Student: The target is a CopG family transcriptional regulator from Pyrobaculum.

Target sequence: MKRFGISLPKEMADAIDKISRETGATRSEIVAAALQEYLEARRSHAEPEHQCLGVVMAVTDTFSEIGDVIEDNKTHIVAYTHLHVEGRCLTIAVVKGSSDQIEKLTLEVSKRSKLSRYVPLL

Starting minibinder: NEKKLLRRIIKILIIILIAQVLLLIRSNGGKIEIKEIKVEREKDDDGRKSIRVTIRFDKNDVEIEMVLFEPQSSN

Co-folded model of the target and the binder:
Amino acid sequence: MKRFGISLPKEMADAIDKISRETGATRSEIVAAALQEYLEARRSHAEPEHQCLGVVMAVTDTFSEIGDVIEDNKTHIVAYTHLHVEGRCLTIAVVKGSSDQIEKLTLEVSKRSKLSRYVPLL
Amino acid sequence: NEKKLLRRIIKILIIILIAQVLLLIRSNGGKIEIKEIKVEREKDDDGRKSIRVTIRFDKNDVEIEMVLFEPQSSN
């Protein structure tokens, strides 16, 4: 067991405290589980010749904020859907490509999104 | 096996589309109605074909869209 300290924004720390009370897991267990997910995702991107398939999810105010990213990367997009409801747009896209291509695509989406997530499938 | 996975993913996207429609109807107490379903076949400047399905509702600024791109290589 190796120890080191971290500093978190208050809202994040408060959320971890709430989860700890609700689940009975320690704060350390919650943080470790989250970091394990991050480290596993990073290891997948360390294999540059691998053809990746995954799902990008993004929340924006309008579709136009990511429409150019989709158009510029359409060779790597299998399909997408979006739901637009007054001032909110949820986009779900299935993407295919090398890890570098997927990383670039997801970065461009994240720059334009209030919230984005990538879930690798392969 | 890649074709099987892609077909499963397309089916999941269709299920997500159906779920989005049902969720919108449920969140509006069943009072929102589909006004238009539009299916368009599109081809970009590079010749890649796509199918765009647009579902518009009788409530302003509410719509759902799905775009399916044709695979670029075929042999």
């Amino acid at each position: 067991m190796k120890r080191f300290g971290i500093s978190l924004p208050k809202e994040m720390a408060d959320a971890i405290d709430k989860i700890s009370r609700e689940t009975g897991a320690t704060r350390s267990e919650i943080v470790a589980a989250a970091l394990q997910e991050y480290l596993e995702a990073r290891r997948s991107h360390a294999e540059p010749e691998h053809q990746c398939l995954g799902v990008v999810m993004a929340v924006t105010d309008t579709f136009s904020e990511i429409g150019d990213v989709i158009e510029d990367n359409k060779t790597h997009i299998v399909a997408y859907t979006h739901l637009h409801v007054e001032g909110r747009c949820l986009t779900i896209a299935v993407v295919k490509g090398s890890s570098d291509q997927i990383e670039k695509l997801t970065l461009e989406v994240s720059k334009r999104s209030k919230l984005s997530r990538y879930v690798p499938l392969l | 096996n890649e074709k099987k996975l892609l077909r499963r993913i397309i089916k999941i996207l269709i299920i997500i589309l159906i779920a989005q429609v049902l969720l919108l109807i449920r969140s509006n107490g069943g009072k929102i109605e589909i006004k238009e379903i539009k299916v368009e076949r599109e081809k970009d400047d590079d010749g890649r074909k796509s199918i765009r399905v647009t579902i518009r509702f009788d409530k302003n600024d509410v719509e759902i869209e799905m775009v399916l791109f044709e695979p670029q290589s075929s042999n």

All structures and binding effects here are computed, not measured.

What does I64V do in the binder?

Tutor: It ranks about the same. Ile64, in the binder's third strand, packs against target Leu83, while the shorter valine only grazes target His82 and Leu83. Binder Asp44 also loses its packing on target Lys74. The extra methylene seems dispensable, and the starting sequence remains the working design.

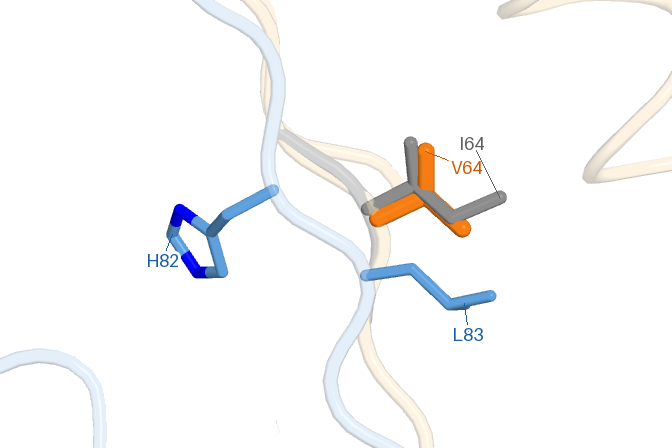
I64V beside target His82 and Leu83, with the old side chain in gray, the new one in orange and target residues in blue. The close-ups each come from a single predicted structure, whose polar contacts are dashed; some don't hold up in repeat predictions, and the text doesn't count them.

Student: What about E70D?

Tutor: Predicted binding is essentially unchanged. Neither acid holds a steady target contact from this loop. Elsewhere, binder Asp46 gains a salt bridge to target Lys74 and binder Phe69 stops packing on that lysine. The mutation is not kept.

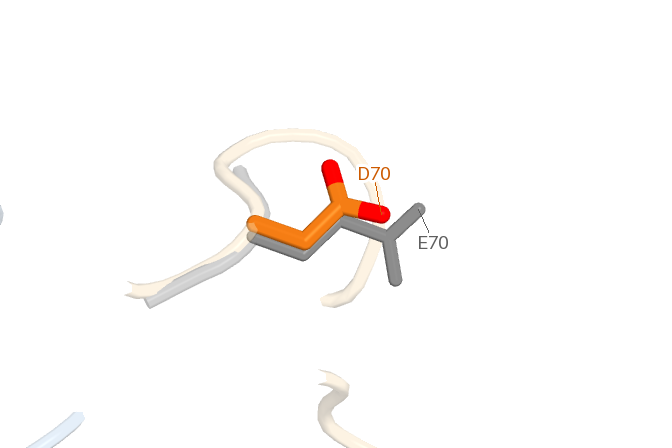
Close-up of E70D, with no target residue near enough to draw.

Student: And L13M+D45E+E63Y+I64V?

Tutor: This mutant comes out ahead in the prediction and becomes the working design. In the binder's helix, Leu13 packs on target Ala79 and Val94; the longer, flexible methionine reaches target Tyr80 as well. In the third strand, Tyr63 keeps the glutamate's backbone hydrogen bonding with target His84, adds packing on target His82 and His84, and hydrogen-bonds to the former.

Loop position 45 has no steady contact either way, Val64 again touches only lightly, and binder Ile9 loses target Leu121. The added packing may explain the gain, but no single mutation can be credited.

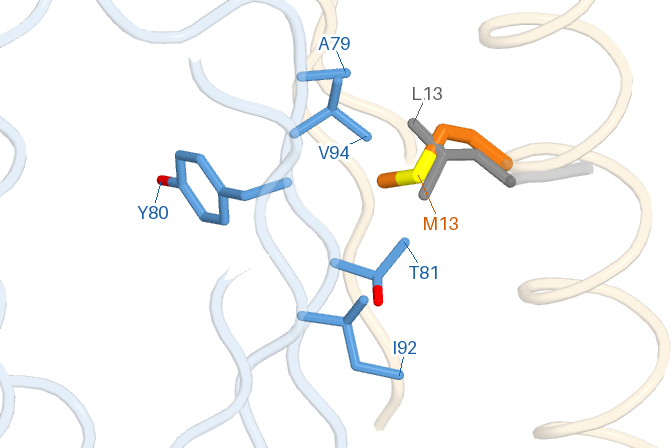
L13M with target Ala79, Tyr80, Thr81, Ile92 and Val94.

Student: How does N28Y fare?

Tutor: It is predicted to improve binding, so it joins the working design. Asn28, in the helix, has no steady target contact, whereas tyrosine brushes target Val85 and Glu86. Its longer reach may help, although such light contact hardly explains the result, especially as binder Leu5 and Leu6 lose target Leu122 and Val78, respectively, and binder Lys59 loses its salt bridge to target Glu86.

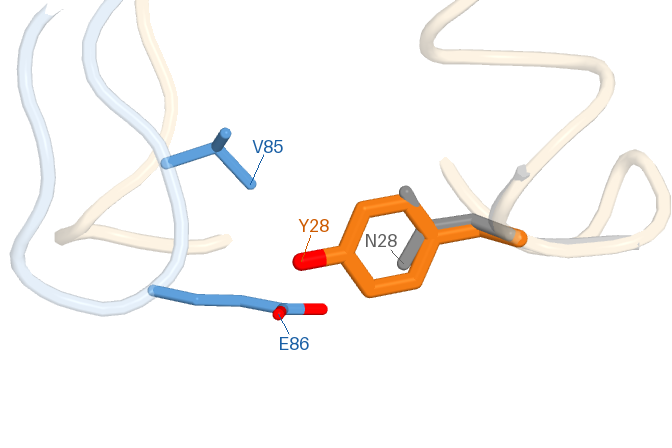
N28Y with target Val85 and Glu86.

Student: What happens with V64N?

Tutor: The ranking holds level, and valine stays. Asparagine packs on target Leu83, which valine only skims. With isoleucine, valine and a polar amide all tolerated, this strand position appears undemanding.

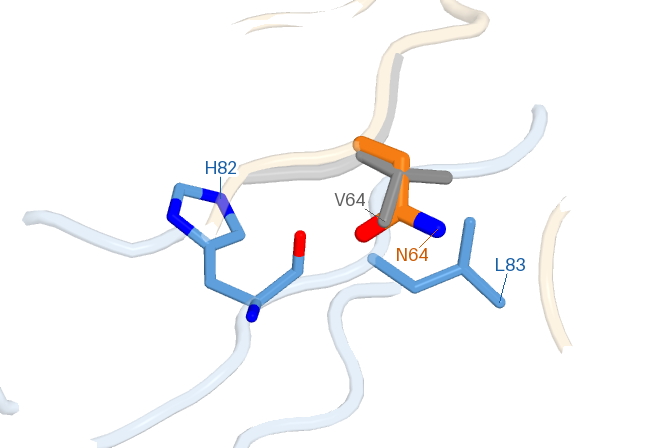
V64N with target His82 and Leu83.

Student: What about Q20K?

Tutor: That is computed to be unfavorable, so Gln20 stays. From the helix, glutamine hydrogen-bonds to target Thr81 and packs on target Leu83. Lysine packs on target Leu83 and Ile92 but gives up the hydrogen bond. Placing a charge against hydrophobic side chains probably costs more than a neutral amide does.

Gains elsewhere do not rescue it: binder Lys59 forms a salt bridge with target Glu86, binder Val62 packs on target Val85, and binder Glu65 hydrogen-bonds to the backbone of target Thr81.

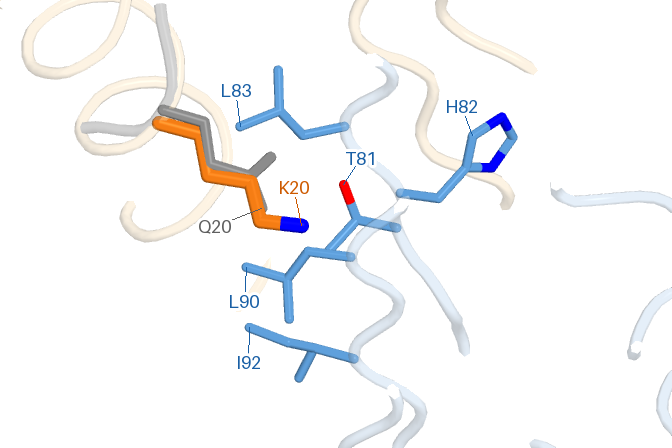
Q20K with target Thr81, His82, Leu83, Leu90 and Ile92.

Student: And L17F?

Tutor: The mutant ranks better and is carried forward. Leu17, in the helix, makes no steady target contact, and phenylalanine just reaches target Thr81. Binder Leu6 regains target Val78, and binder Lys59 regains its salt bridge to target Glu86. The larger ring may help seat the helix, though its own contact is too slight to settle the reason.

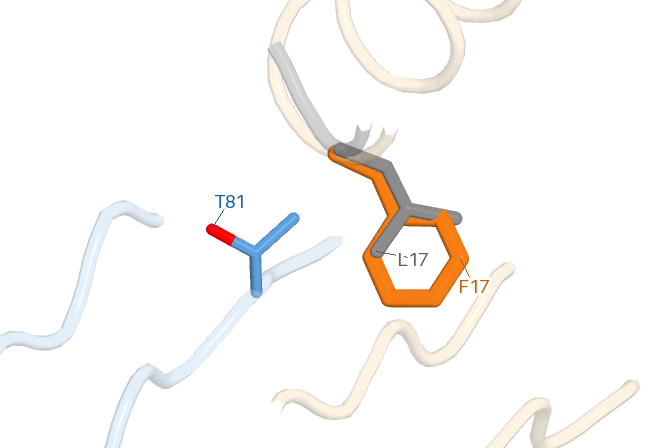
L17F with target Thr81.

Student: Does K4E change anything?

Tutor: The prediction is neutral, so Lys4 remains. Neither charge engages the target steadily from this early helix position. Binder Arg52 picks up a hydrogen bond to target Tyr80, with no evident benefit.

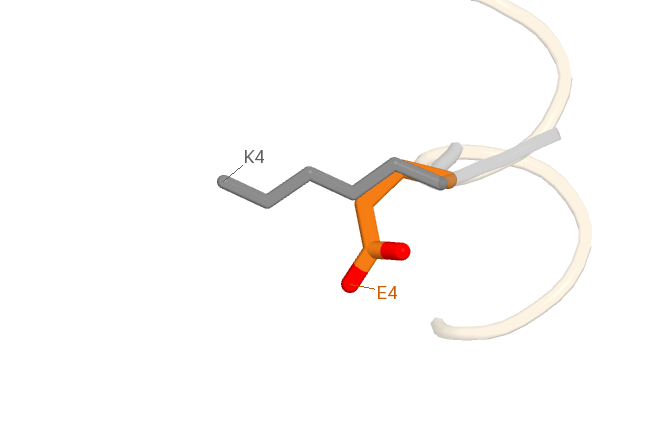
Close-up of K4E, with no target residue in range.

Student: How about Y63L?

Tutor: It ranks on a par with the working design, which keeps tyrosine. Leucine loses the ring's packing on target His82 and His84 but preserves the backbone hydrogen bonding with the latter. That suggests the strand pairing matters more here than an aromatic side chain.

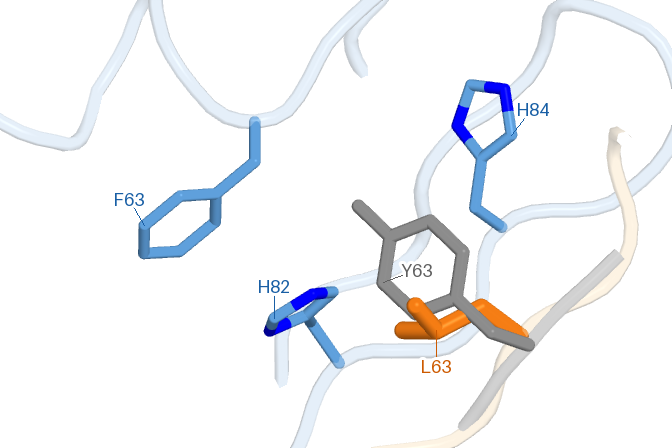
Y63L with target Phe63, His82 and His84.

Student: What does K59R do?

Tutor: Expected affinity stays about where it is. Both basic residues form a salt bridge from this binder loop to target Glu86, though only lysine also packs against it. They seem interchangeable, and Lys59 stays.

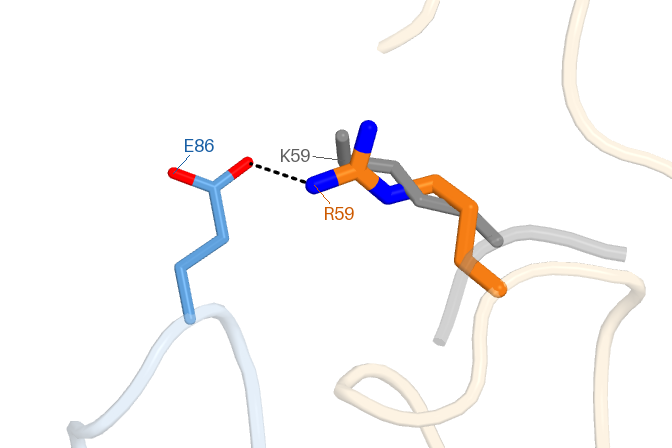
K59R with target Glu86.

Student: And I10H+L24V?

Tutor: The pair is expected to enhance affinity and enters the working design. Both sit in the helix. Ile10 only grazes target Val78, while histidine hydrogen-bonds to that residue's backbone, which a hydrocarbon side chain cannot do. Leu24 packs on target Leu83; the smaller valine rests lightly against target Leu83 and Val85.

Binder Ile9 also gains packing on target Val78 and binder Met13 on target Thr81, while binder Lys59 loses its salt bridge. The new hydrogen bond or a better-seated helix could be responsible, but the two mutations' effects cannot be separated.

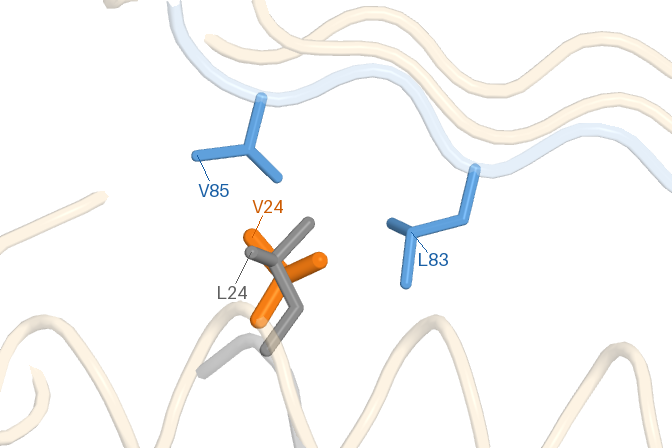
L24V with target Leu83 and Val85.

Student: What does E70D do in this background?

Tutor: Again the prediction hardly moves. Neither loop residue makes a lasting target contact, and Glu70 is retained.

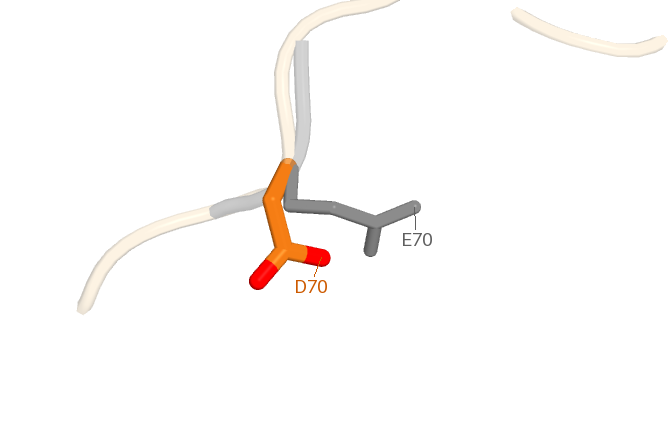
Close-up of E70D, with no target residue close enough to show.

Student: And E33K+E70D?

Tutor: Together they rank about level and are not adopted. Both loop positions lack steady target contacts before and after, which may be why the charge reversal is tolerated. Binder Tyr28 loses its packing on target Val85.

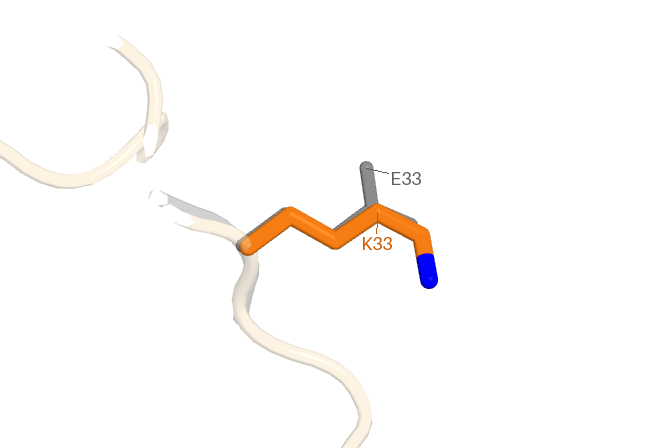
Close-up of E33K, with no target residue near enough to draw.

Student: What about D46N?

Tutor: Removing that charge is computed to be neutral. In this design, neither aspartate nor asparagine engages the target steadily from the loop, and Asp46 stays.

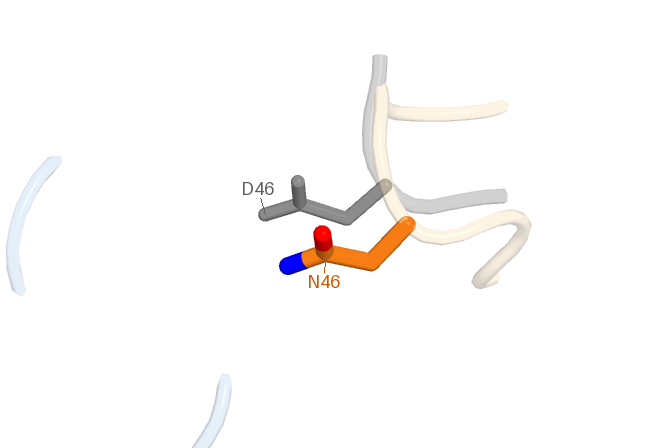
Close-up of D46N, with no target residue in range.

Student: How does S27L fare?

Tutor: It comes out about even, so serine remains. Neither side chain at this helix position holds a target contact. Binder Asp61 loses its hydrogen bonds to target His84 and the backbones of target Glu86 and Gly87; the contacts do not explain why that carries no apparent cost.

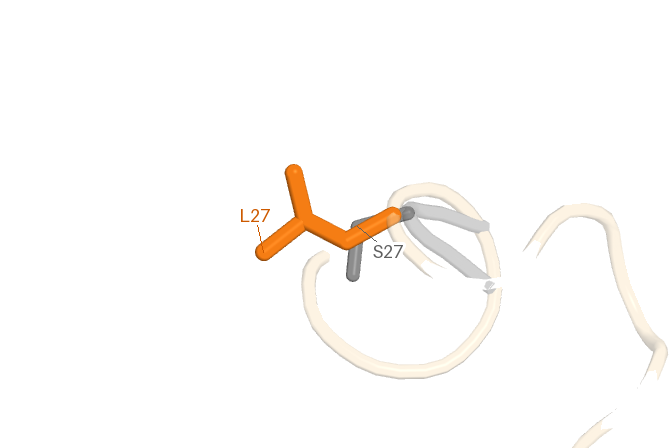
Close-up of S27L, with no target residue close enough to show.

Student: And I55V?

Tutor: No real change in binding is predicted. This second-strand position has no steady target contact with either residue, although binder Tyr28 slips off target Val85. Ile55 stays.

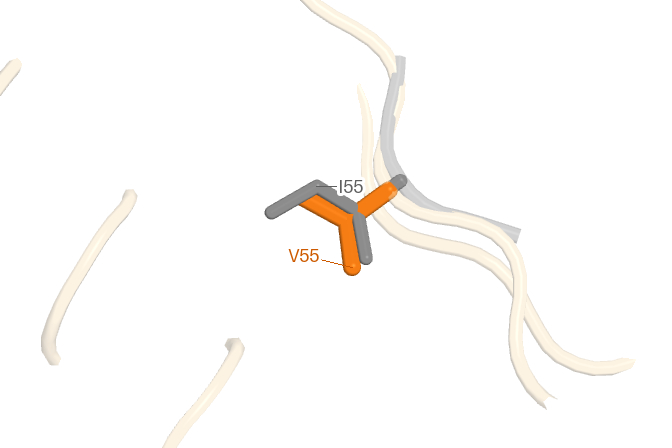
Close-up of I55V, with no target residue near enough to draw.

Student: What happens with Q72P?

Tutor: The ranking is much the same, and the mutation is dropped. Gln72, in the binder's tail, brushes target Thr75. Proline gives up that touch, which apparently contributes little.

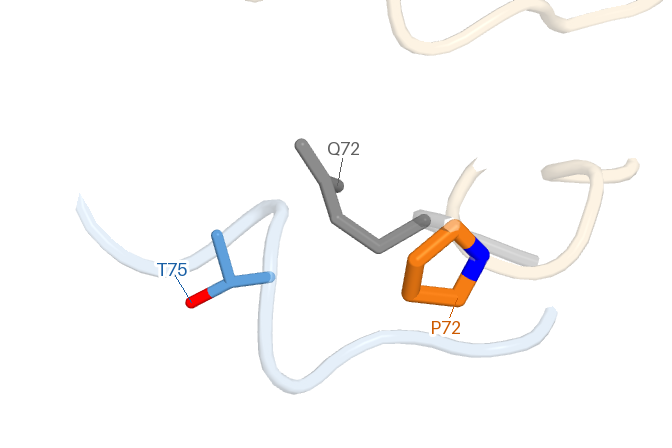
Q72P with target Thr75.

Student: And N60P?

Tutor: It is neither ahead nor behind in the prediction, so Asn60 stays. Neither loop residue contacts the target steadily. Binder Asp61 gains packing on target Glu86, while binder Tyr28 loses it on target Val85.

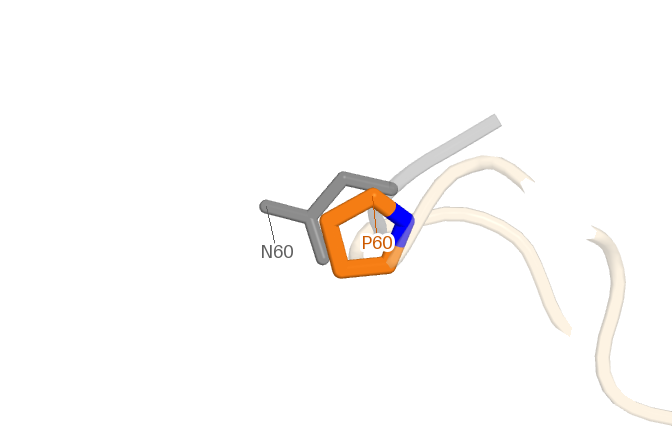
Close-up of N60P, with no target residue in range.

Student: Which design is best overall?

Tutor: The working design, carrying I10H+L13M+L17F+L24V+N28Y+D45E+E63Y+I64V. It ranks far better than the start, and its interface is predicted with confidence.

Final sequence: NEKKLLRRIHKIMIIIFIAQVLLVIRSYGGKIEIKEIKVEREKDEDGRKSIRVTIRFDKNDVYVEMVLFEPQSSN

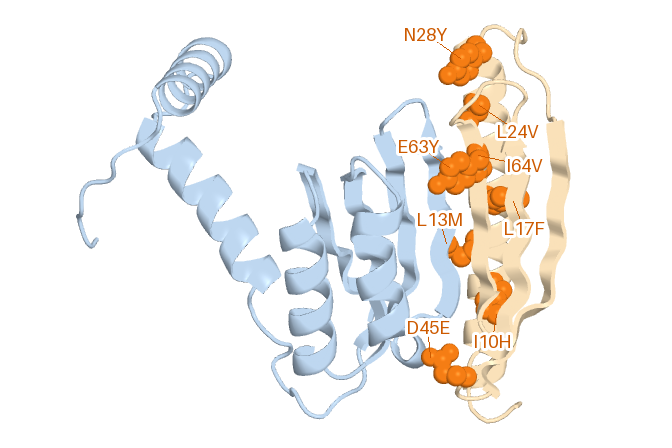
The final complex, with the target in pale blue, the binder in pale orange and side chains that differ from the start as orange spheres.

Student: What does this target want from a binder?

Tutor: The predictions favor a strand paired with the target's own, and a helix packed alongside. Binder Asp61, Tyr63, Glu65, Val67 and Phe69 make backbone hydrogen bonds with target Glu86, His84, His82, Tyr80 and Val78, respectively. Hydrophobic side chains add packing: binder Met66 on target Thr81, and binder Val67 and Phe69 on target Tyr80. Positions 63 and 64 tolerate some variety.

In the helix, the favored design has hydrophobic residues at 6, 9 and 13, covering target Leu53, Val78 through Thr81, and Val94, plus aromatic rings at 17 and 28. Polar groups have specific partners: binder His10 bonds to the backbone of target Val78, binder Gln20 to target Thr81, binder Tyr28 to target Glu86, and binder Arg48 to the backbones of target Lys74 and Ile77.

The predictions argue against replacing the neutral amide at 20 with lysine, beside target Leu83 and Ile92, and offer little reward for adjusting charges or loop residues that lack a steady partner on the target.